# Nanobody edits against a mite fatty acid-binding protein

The target was a fatty acid-binding protein from Acariformes, or possibly one domain of it.

Target sequence: MVQFEGKYQLESSENFDEFLKELGVGFILRNLAKTTKPTIEVVKDGDYWVIKTHTSLKTTEIRFKIDEEFDESRMDGKTVKTVVVMDGDNTMVQTQKGDKEVKIIREFSETHLKTTCIVGEITSVRVYKRSV

Starting nanobody, numbered sequentially along the chain: QVQLQESGGGLVQPGGSLRLSCAASGSTISGNKVGWYRQAPGKQREPVAISVDEGETDYAEPVKGRFTISRDNAQNKVYLQMNSLKPEDTAVYYCWLLLPKSGRFSWGQGTQVTVSS

The predicted pose of the binder on its target:
């Protein structure tokens, strides 16, 4: 059984600039994103999952129950309906239902968290290493 | 620790100009990304300008053509020349530094710019 809870440090990032550009994120913020090295913290709190993203700029989080729609606040200032579902034993699939559908697929292993971000034809893969 | 100190803010009439200055210590600005953010009363911070290196700059749409970011690596300073100022430019302006290797982001204390109509 894969443990989801933990802390994860960014190890690699592919095509994230194109993903952000497709979402309409401006040059300044995209340039800052290229340089920042986020960490992710995953915690289970009762029936809720909490996923926190820590950067030197700020800490953001989502709090949700599997299979239950919730309101997610995005960087663009909009609130979108979001649902997270399980896919097999080790994968969470987050779907943001905005003007463009965004999928964020999180695959957990004993050593890594692989995050695949999809919007339209753009796919970005970010891999995080589990901290010791 | 990196410290950033802004100066040059003040009260100015619409159409006027101000030059903001930011002195960095604890790290060199050479080789690092620097820029400016602003926060108007009751609003979220928004980006204003970025200098990626000595030659690559960009600006937020509301200030393009009016504001110019520059740096002096020898004096370890960042500047923002603000021309043709409008009342909507009224905000606290923050200098920032981003260290590429560590990903650490440092802010200054801010300097108030007020453009009275």
């Amino acid at each position: 059984m894969v443990q989801f809870e933990g802390k994860y440090q960014l190890e690699s990032s592919e095509n994230f600039d194109e993903f952000l550009k497709e979402l309409g994120v401006g040059f300044i913020l995209r340039n800052l994103a290229k340089t920042t090295k986020p960490t992710i913290e995953v915690v289970k709190d009762g029936d809720y999952w909490v996923i926190k993203t820590h950067t030197s700029l700020k800490t953001t989080e989502i709090r949700f129950k599997i299979d239950e729609e919730f309101d997610e606040s995005r960087m663009d200032g909009k609130t979108v309906k979001t649902v997270v579902v399980m896919d097999g034993d080790n994968t969470m699939v987050q779907t943001q239902k905005g003007d463009k559908e965004v999928k964020i697929i999180r695959e957990f292993s004993e050593t890594h968290l692989k995050t695949t971000c999809i919007v339209g034809e753009i796919t970005s893969v970010r891999v995080y290493k589990r901290s010791v | 620790q990196v410290q950033l100190q802004e100066s040059g803010g003040g009260l100015v009439q619409p159409g006027g100009s101000l030059r903001l200055s930011c002195a960095a210590s604890g790290s060199t600005i050479s080789g690092n990304k620097v820029g400016w953010y602003r926060q108007a009363p009751g609003k979220q911070r928004e980006p204003v300008a970025i200098s990626v290196d000595e030659g690559e700059t960009d600006y937020a749409e509301p200030v393009k053509g009016r504001f110019t970011i520059s740096r002096d690596n020898a004096q370890n300073k960042v500047y923002l020349q603000m021309n043709s100022l409008k009342p909507e430019d009224t905000a606290v302006y923050y200098c920032w530094l981003l260290l590429p290797k560590s990903g650490r982001f440092s802010w200054g204390q801010g300097t108030q710019v007020t453009v009275s109509s």

All structures and binding changes here were computed by a model, not measured.

## F105Y

For F105Y, predicted binding to the target was lower than for the starting design. In the binder's CDR3 loop, Phe105 had rested against the target's Leu32, Ser56 and Leu57, with a backbone hydrogen bond to Ser56. The tyrosine variant could not be placed reliably. Its added hydroxyl may have been hard to accommodate near two leucines.

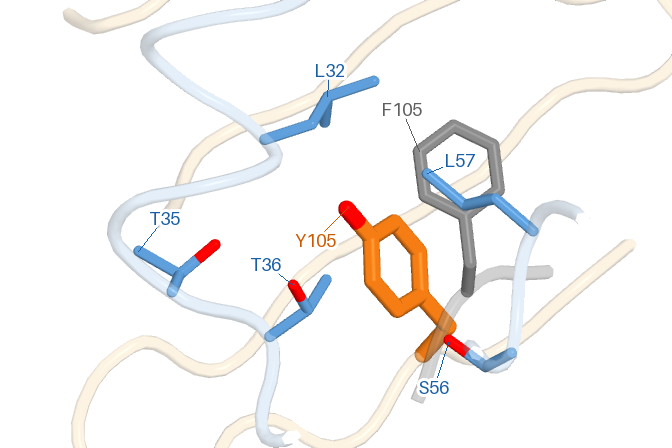
F105Y near target Leu32, Ser56 and Leu57, with the old side chain gray, the new one orange and target residues blue. These views use one predicted model apiece and draw its polar contacts as dashes; the description keeps to bonds found in a majority of the models.

## V52Y

Our model suggested that V52Y hindered recognition of the target. Val52, in CDR2, had lain against Phe27 in a target helix, whereas tyrosine left the binding arrangement uncertain. A large ring probably needed more room than this position offered.

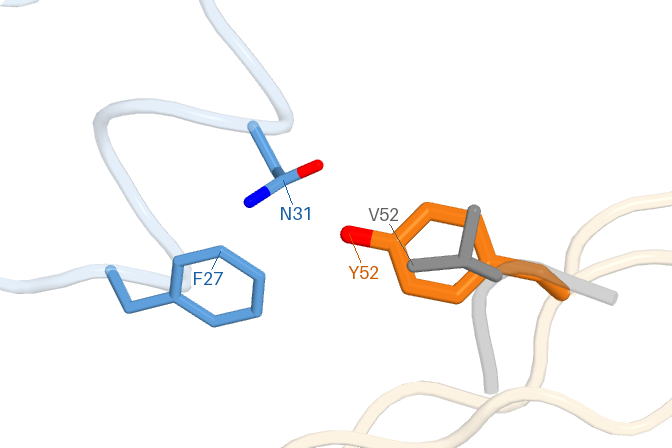
V52Y beside target Phe27 and Asn31.

## Y59S

The model output for Y59S was improved binding, making this the best design so far. Both tyrosine and the much smaller serine only grazed the target's Ile28 from CDR2, so the contacts did not explain the gain.

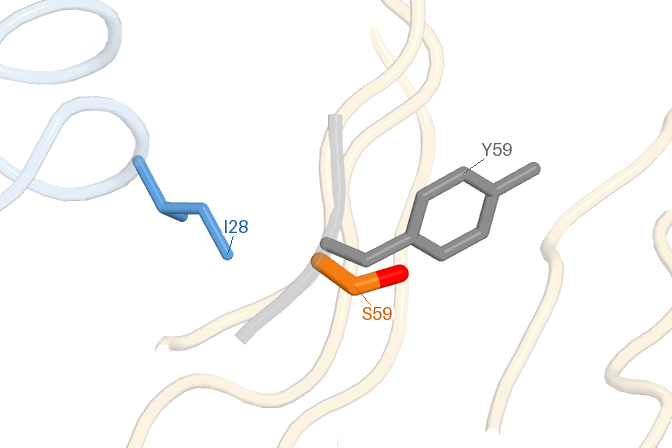
Y59S near target Ile28.

## K33S + D58W + L98D + F105S

For K33S + D58W + L98D + F105S, predicted binding was lower than for the best design so far. The nanobody adopted a different pose. In CDR1, Lys33 had hydrogen-bonded to target Asn31 and Thr35, but Ser33 merely brushed Leu29. Binder position 58 moved from the target's Phe27 to its Leu32 and Leu57, and position 98 from its Thr35 to its Gly26 and Ile28. Ser105 gave up the phenylalanine's contacts and just reached target Phe27. No single edit could be blamed.

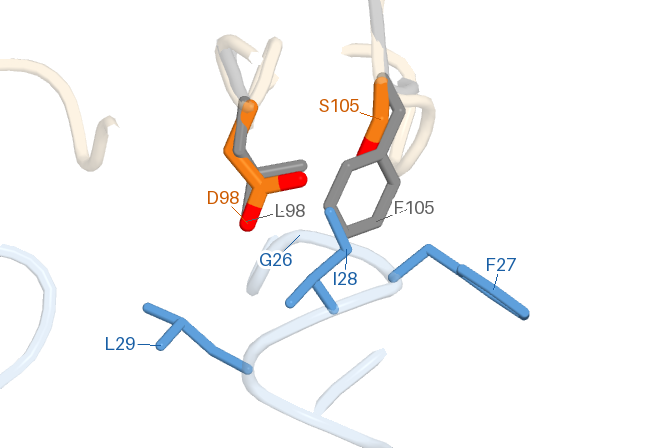
L98D and F105S near target Gly26, Phe27, Ile28 and Leu29, with the old binder laid onto the new pose.

## D58Y

Our model suggested that D58Y had little effect on recognition, and the edit was not kept. Aspartate and tyrosine at this CDR2 position both lay against target Phe27. Two aromatic rings can pack favorably, but supplying the second brought no evident benefit here.

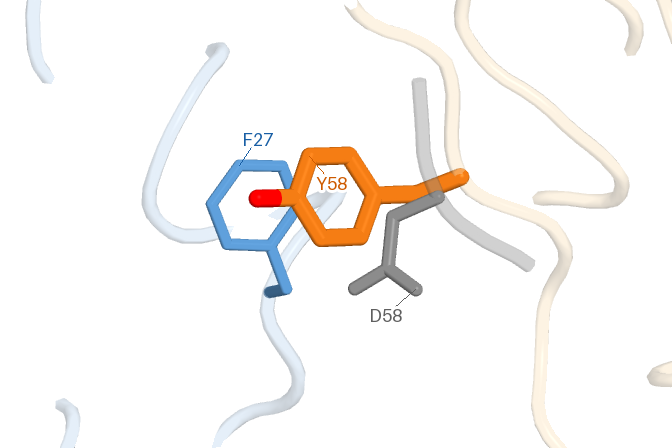
D58Y beside target Phe27.

## G103Q

The model output for G103Q was essentially unaltered binding, so glycine stayed. In CDR3, Gln103 preserved the glycine's backbone hydrogen bond to target Ser56, added packing against target Thr36 and Lys37, and hydrogen-bonded to the Lys37 backbone. Meanwhile, the binder's Phe105 lost its own backbone bond to Ser56, which may have offset these additions.

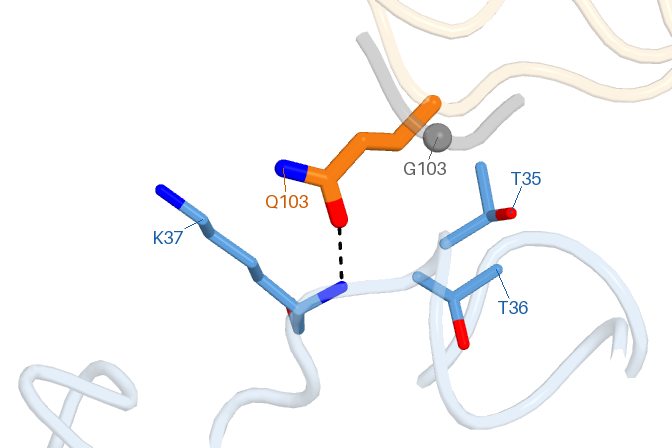
G103Q near target Thr35, Thr36 and Lys37.

## K33R + I50V + E56F + L98W

For K33R + I50V + E56F + L98W, predicted binding was far lower. Each replaced residue had touched the target's helical surface: Lys33 at Asn31 and Thr35, Ile50 at Phe27, Ile28 and Asn31, Glu56 at Phe27, and Leu98 at Thr35. No dependable pose emerged. Enlarging three side chains while shortening another may have spoiled the fit, although their effects could not be separated.

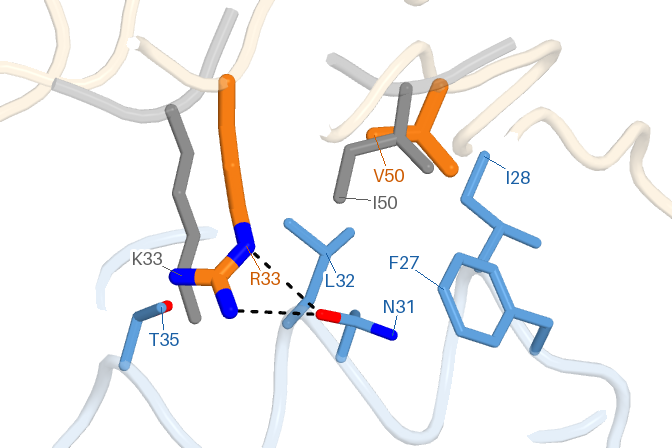
I50V and K33R near target Phe27, Ile28, Asn31, Leu32 and Thr35.

## K33Y

Our model suggested that K33Y severely hindered recognition, and it could not settle on a complex. The binder's Lys33 had packed against target Asn31 and hydrogen-bonded to its side chain, its backbone and Thr35. Lysine carries a charged donor on a flexible arm, and a rigid ring with a hydroxyl probably could not reproduce that geometry.

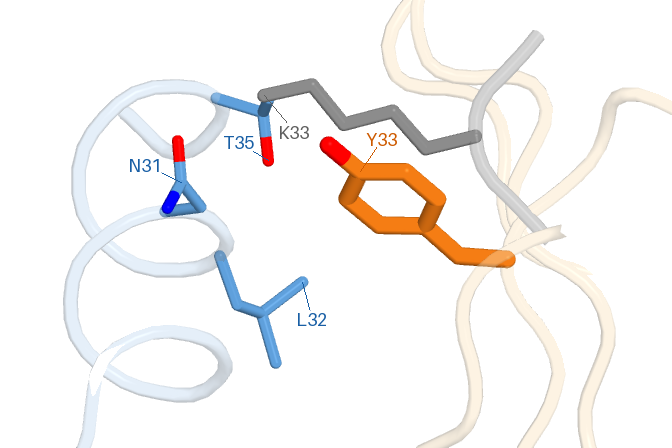
K33Y near target Asn31, Leu32 and Thr35.

## R104K

The model output for R104K was roughly unchanged binding, and the edit was set aside. Both residues had only glancing contact with target Ser56, consistent with a peripheral CDR3 position where one positive side chain could replace another.

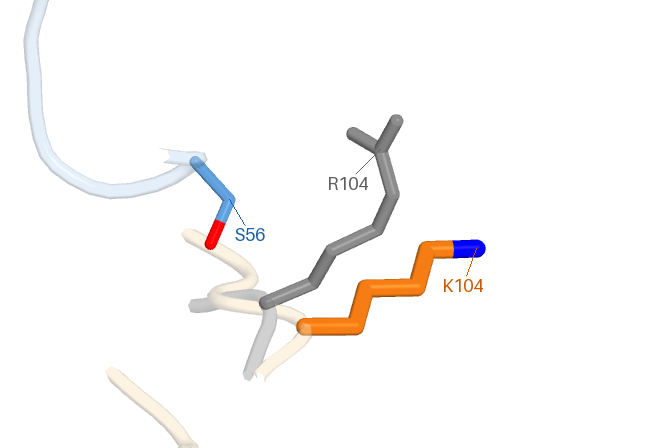
R104K near target Ser56.

## V52T

For V52T, predicted binding was higher, and the edit joined Y59S in the best design so far. Threonine resembles valine, with a hydroxyl replacing one methyl group, and it maintained the contact with target Phe27. Given the tyrosine result, a compact side chain seemed to suit this position. In this structure, the binder's Lys33 gained packing against target Thr35 but lost hydrogen bonds to that residue and the Asn31 backbone. These shifts did not clearly account for the improvement.

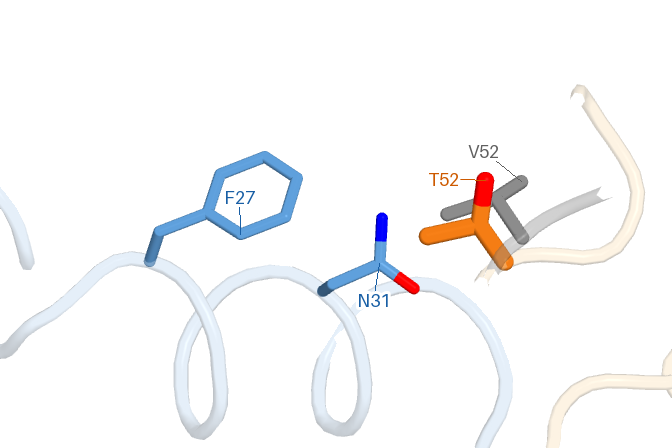
V52T beside target Phe27 and Asn31.

## D58S + L99P + S102D + R104K

Our model suggested that D58S + L99P + S102D + R104K enhanced recognition, and all four edits were carried forward. The binder's Ser58 lay against target Phe27, as aspartate had. In CDR3, positions 99 and 104 still only skimmed target Thr35 and Ser56, respectively, while Asp102 lost the serine's faint contact with target Lys37.

No new contact explained the gain. Proline may have stiffened the loop, or removing a charge beside Phe27 may have helped, but neither edit was tested alone. R104K had been neutral by itself earlier.

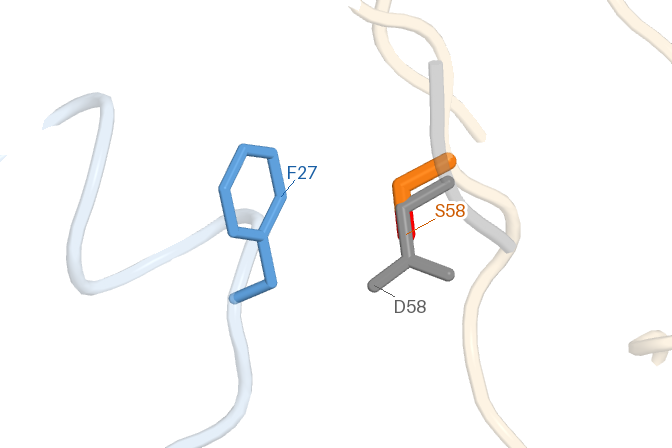
D58S beside target Phe27.

## K33N + I50E + T52H + E56P

The model output for K33N + I50E + T52H + E56P was greatly impaired binding, with no trustworthy pose. In the best design so far, Lys33 hydrogen-bonded to target Asn31 and, once again, Thr35, while the other three residues all touched target Phe27. Shortening the lysine and placing a charge at position 50, beside target Phe27 and Ile28, were plausible causes, though the histidine or proline could also have contributed.

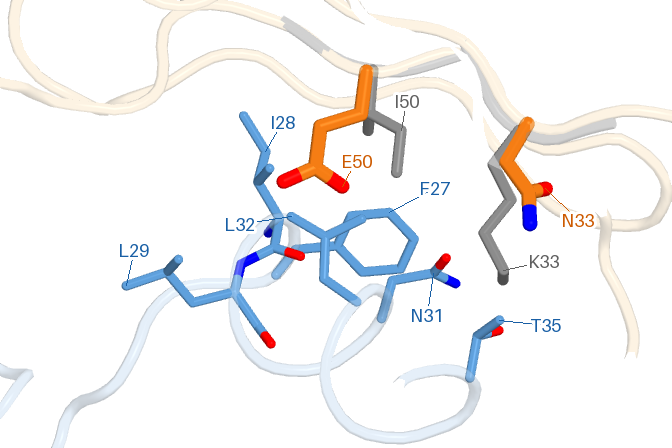
I50E and K33N near target Phe27, Ile28, Asn31 and Thr35, with the variant laid onto the earlier design's pose.

## P99I + K101L + G103K + F105M

For P99I + K101L + G103K + F105M, predicted binding was lower. The binder's Ile99 and Leu101 had no consistent contact with the target. Lys103 lay against target Lys37, and Met105 retained only target Leu57 from the phenylalanine's partners. The backbone hydrogen bonds from position 101 to target Lys37, and from 103 and 105 to target Ser56, all disappeared. Side-chain edits can evidently disturb backbone pairing, perhaps by reshaping the loop.

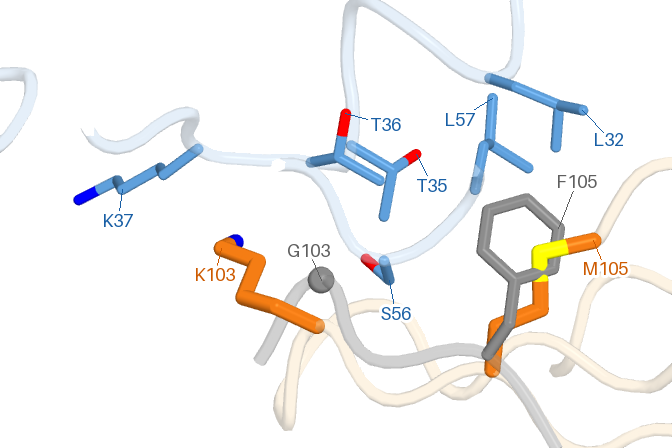
F105M and G103K near target Leu32, Lys37, Ser56 and Leu57.

## I50G

Our model suggested that I50G strongly hindered recognition, leaving the nanobody's placement unresolved. From CDR2, Ile50 had nestled against the target's Phe27, Ile28 and Asn31. Glycine has no side chain, so it probably removed an important hydrophobic contact and may also have loosened the backbone.

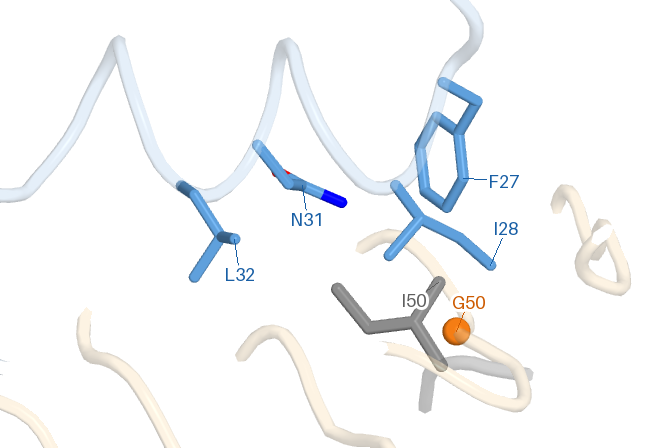
I50G near target Phe27, Ile28, Asn31 and Leu32.

## K33T

The model output for K33T was sharply impaired binding. Thr33 scarcely reached target Asn31, and the lysine's hydrogen bonds to Asn31 and Thr35 were gone. The binder's Phe105 also lost its backbone bond to target Ser56. Threonine can donate a hydrogen bond but is short and uncharged. Together with K33Y, this suggested a need for lysine's combination of reach, flexibility and charge.

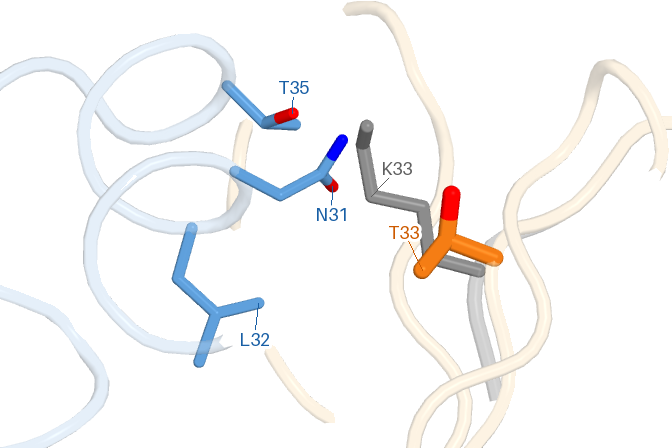
K33T near target Asn31, Leu32 and Thr35.

## F105W

For F105W, predicted binding was lower. Tryptophan preserved the packing against target Leu32, Ser56 and Leu57 and still hydrogen-bonded to Ser56, though no longer through its own backbone. Elsewhere, binder Lys101 and Gly103 lost their backbone bonds to target Lys37 and Ser56, respectively. The larger ring may have displaced the loop. As with tyrosine, being aromatic was not enough to replace phenylalanine.

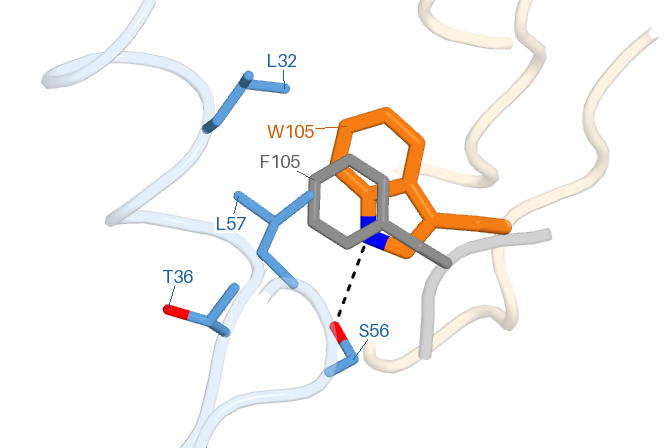
F105W near target Leu32, Thr36, Ser56 and Leu57.

## E56V

Our model suggested that E56V left recognition about the same, so glutamate was retained. Both residues at this CDR2 position rested against target Phe27. Exchanging a charged side chain for a hydrophobic one made little difference, perhaps because the contact remained partly exposed to water.

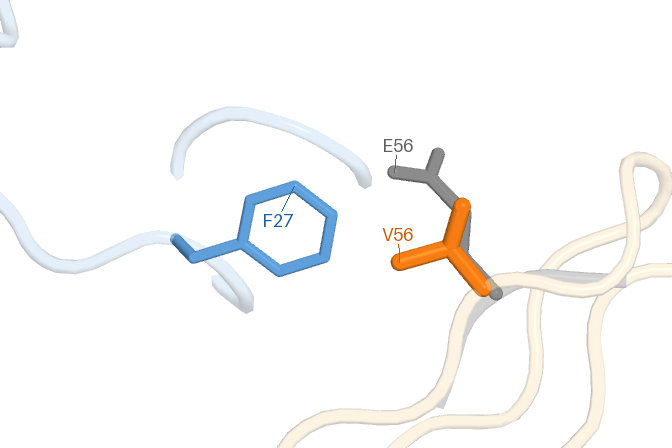
E56V beside target Phe27.

## P99M + P100V + G103L + F105M

The model output for P99M + P100V + G103L + F105M was impaired binding. Replacing the two prolines ended their light contact with target Thr35. Leu103 packed against target Thr35 and Lys37 and kept the backbone bond to Ser56, but Met105 lost both that bond and the contact with target Leu32. Binder Tyr37 also left target Leu57, and binder Lys101 lost its backbone bond to target Lys37. The leucine's new packing apparently did not compensate, although no edit was isolated.

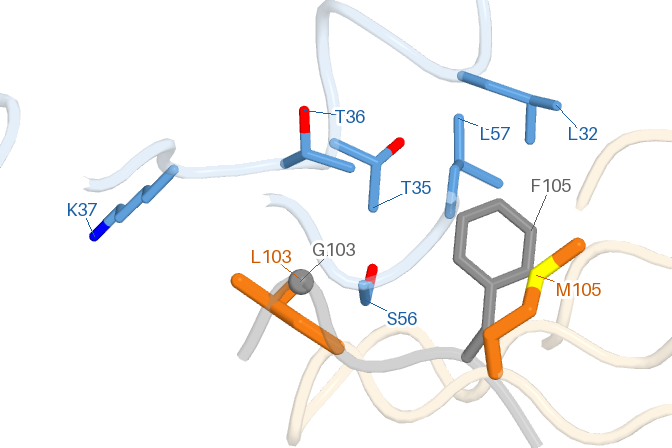
F105M and G103L near target Leu32, Thr35, Lys37, Ser56 and Leu57.

## The final design and what the predictions favor

The best design overall carried V52T + D58S + Y59S + L99P + S102D + R104K. It was predicted to bind far better than the starting nanobody, with moderate confidence in the modelled interface.

Final sequence: QVQLQESGGGLVQPGGSLRLSCAASGSTISGNKVGWYRQAPGKQREPVAISTDEGETSSAEPVKGRFTISRDNAQNKVYLQMNSLKPEDTAVYYCWLLPPKDGKFSWGQGTQVTVSS

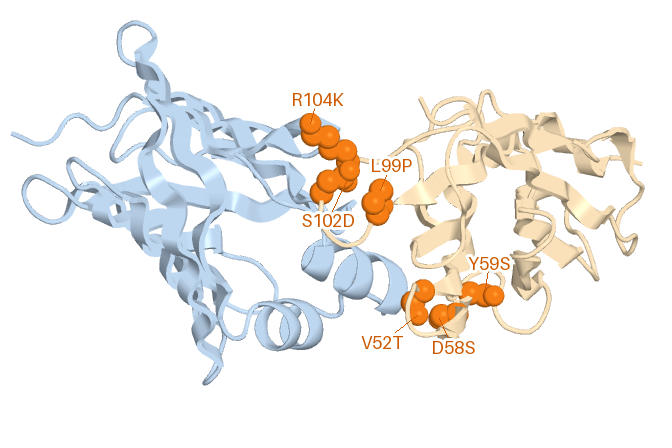
The final complex, with the target pale blue, the binder pale orange and side chains that differ from the start as orange spheres.

Against the target's helical surface, the predictions favored a hydrophobic side chain at binder position 50, where isoleucine covered Phe27 and Ile28, and lysine at 33, reaching Asn31 and Thr35. Position 52 did best with compact threonine, while 56 and 58 tolerated varied chemistry beside target Phe27. Binder Pro47, Trp96 and Leu98 added packing against target Ile28, Leu32 and Thr35, respectively, but were never tested alone.

At the target's loops, the predictions favored phenylalanine at binder position 105, bridging Leu57 and the helical Leu32, with framework Tyr37 and Trp107 also against Leu57. They also favored a CDR3 shape that let Lys101 hydrogen-bond through its backbone to target Lys37, and Gly103 and Phe105 to target Ser56.

The changes to avoid, by these predictions, were replacing Lys33, stripping the side chain from Ile50, putting a bulky ring at 52 and exchanging Phe105, even for another aromatic residue. The modelled gains came from preserving that core while adjusting the residues around it.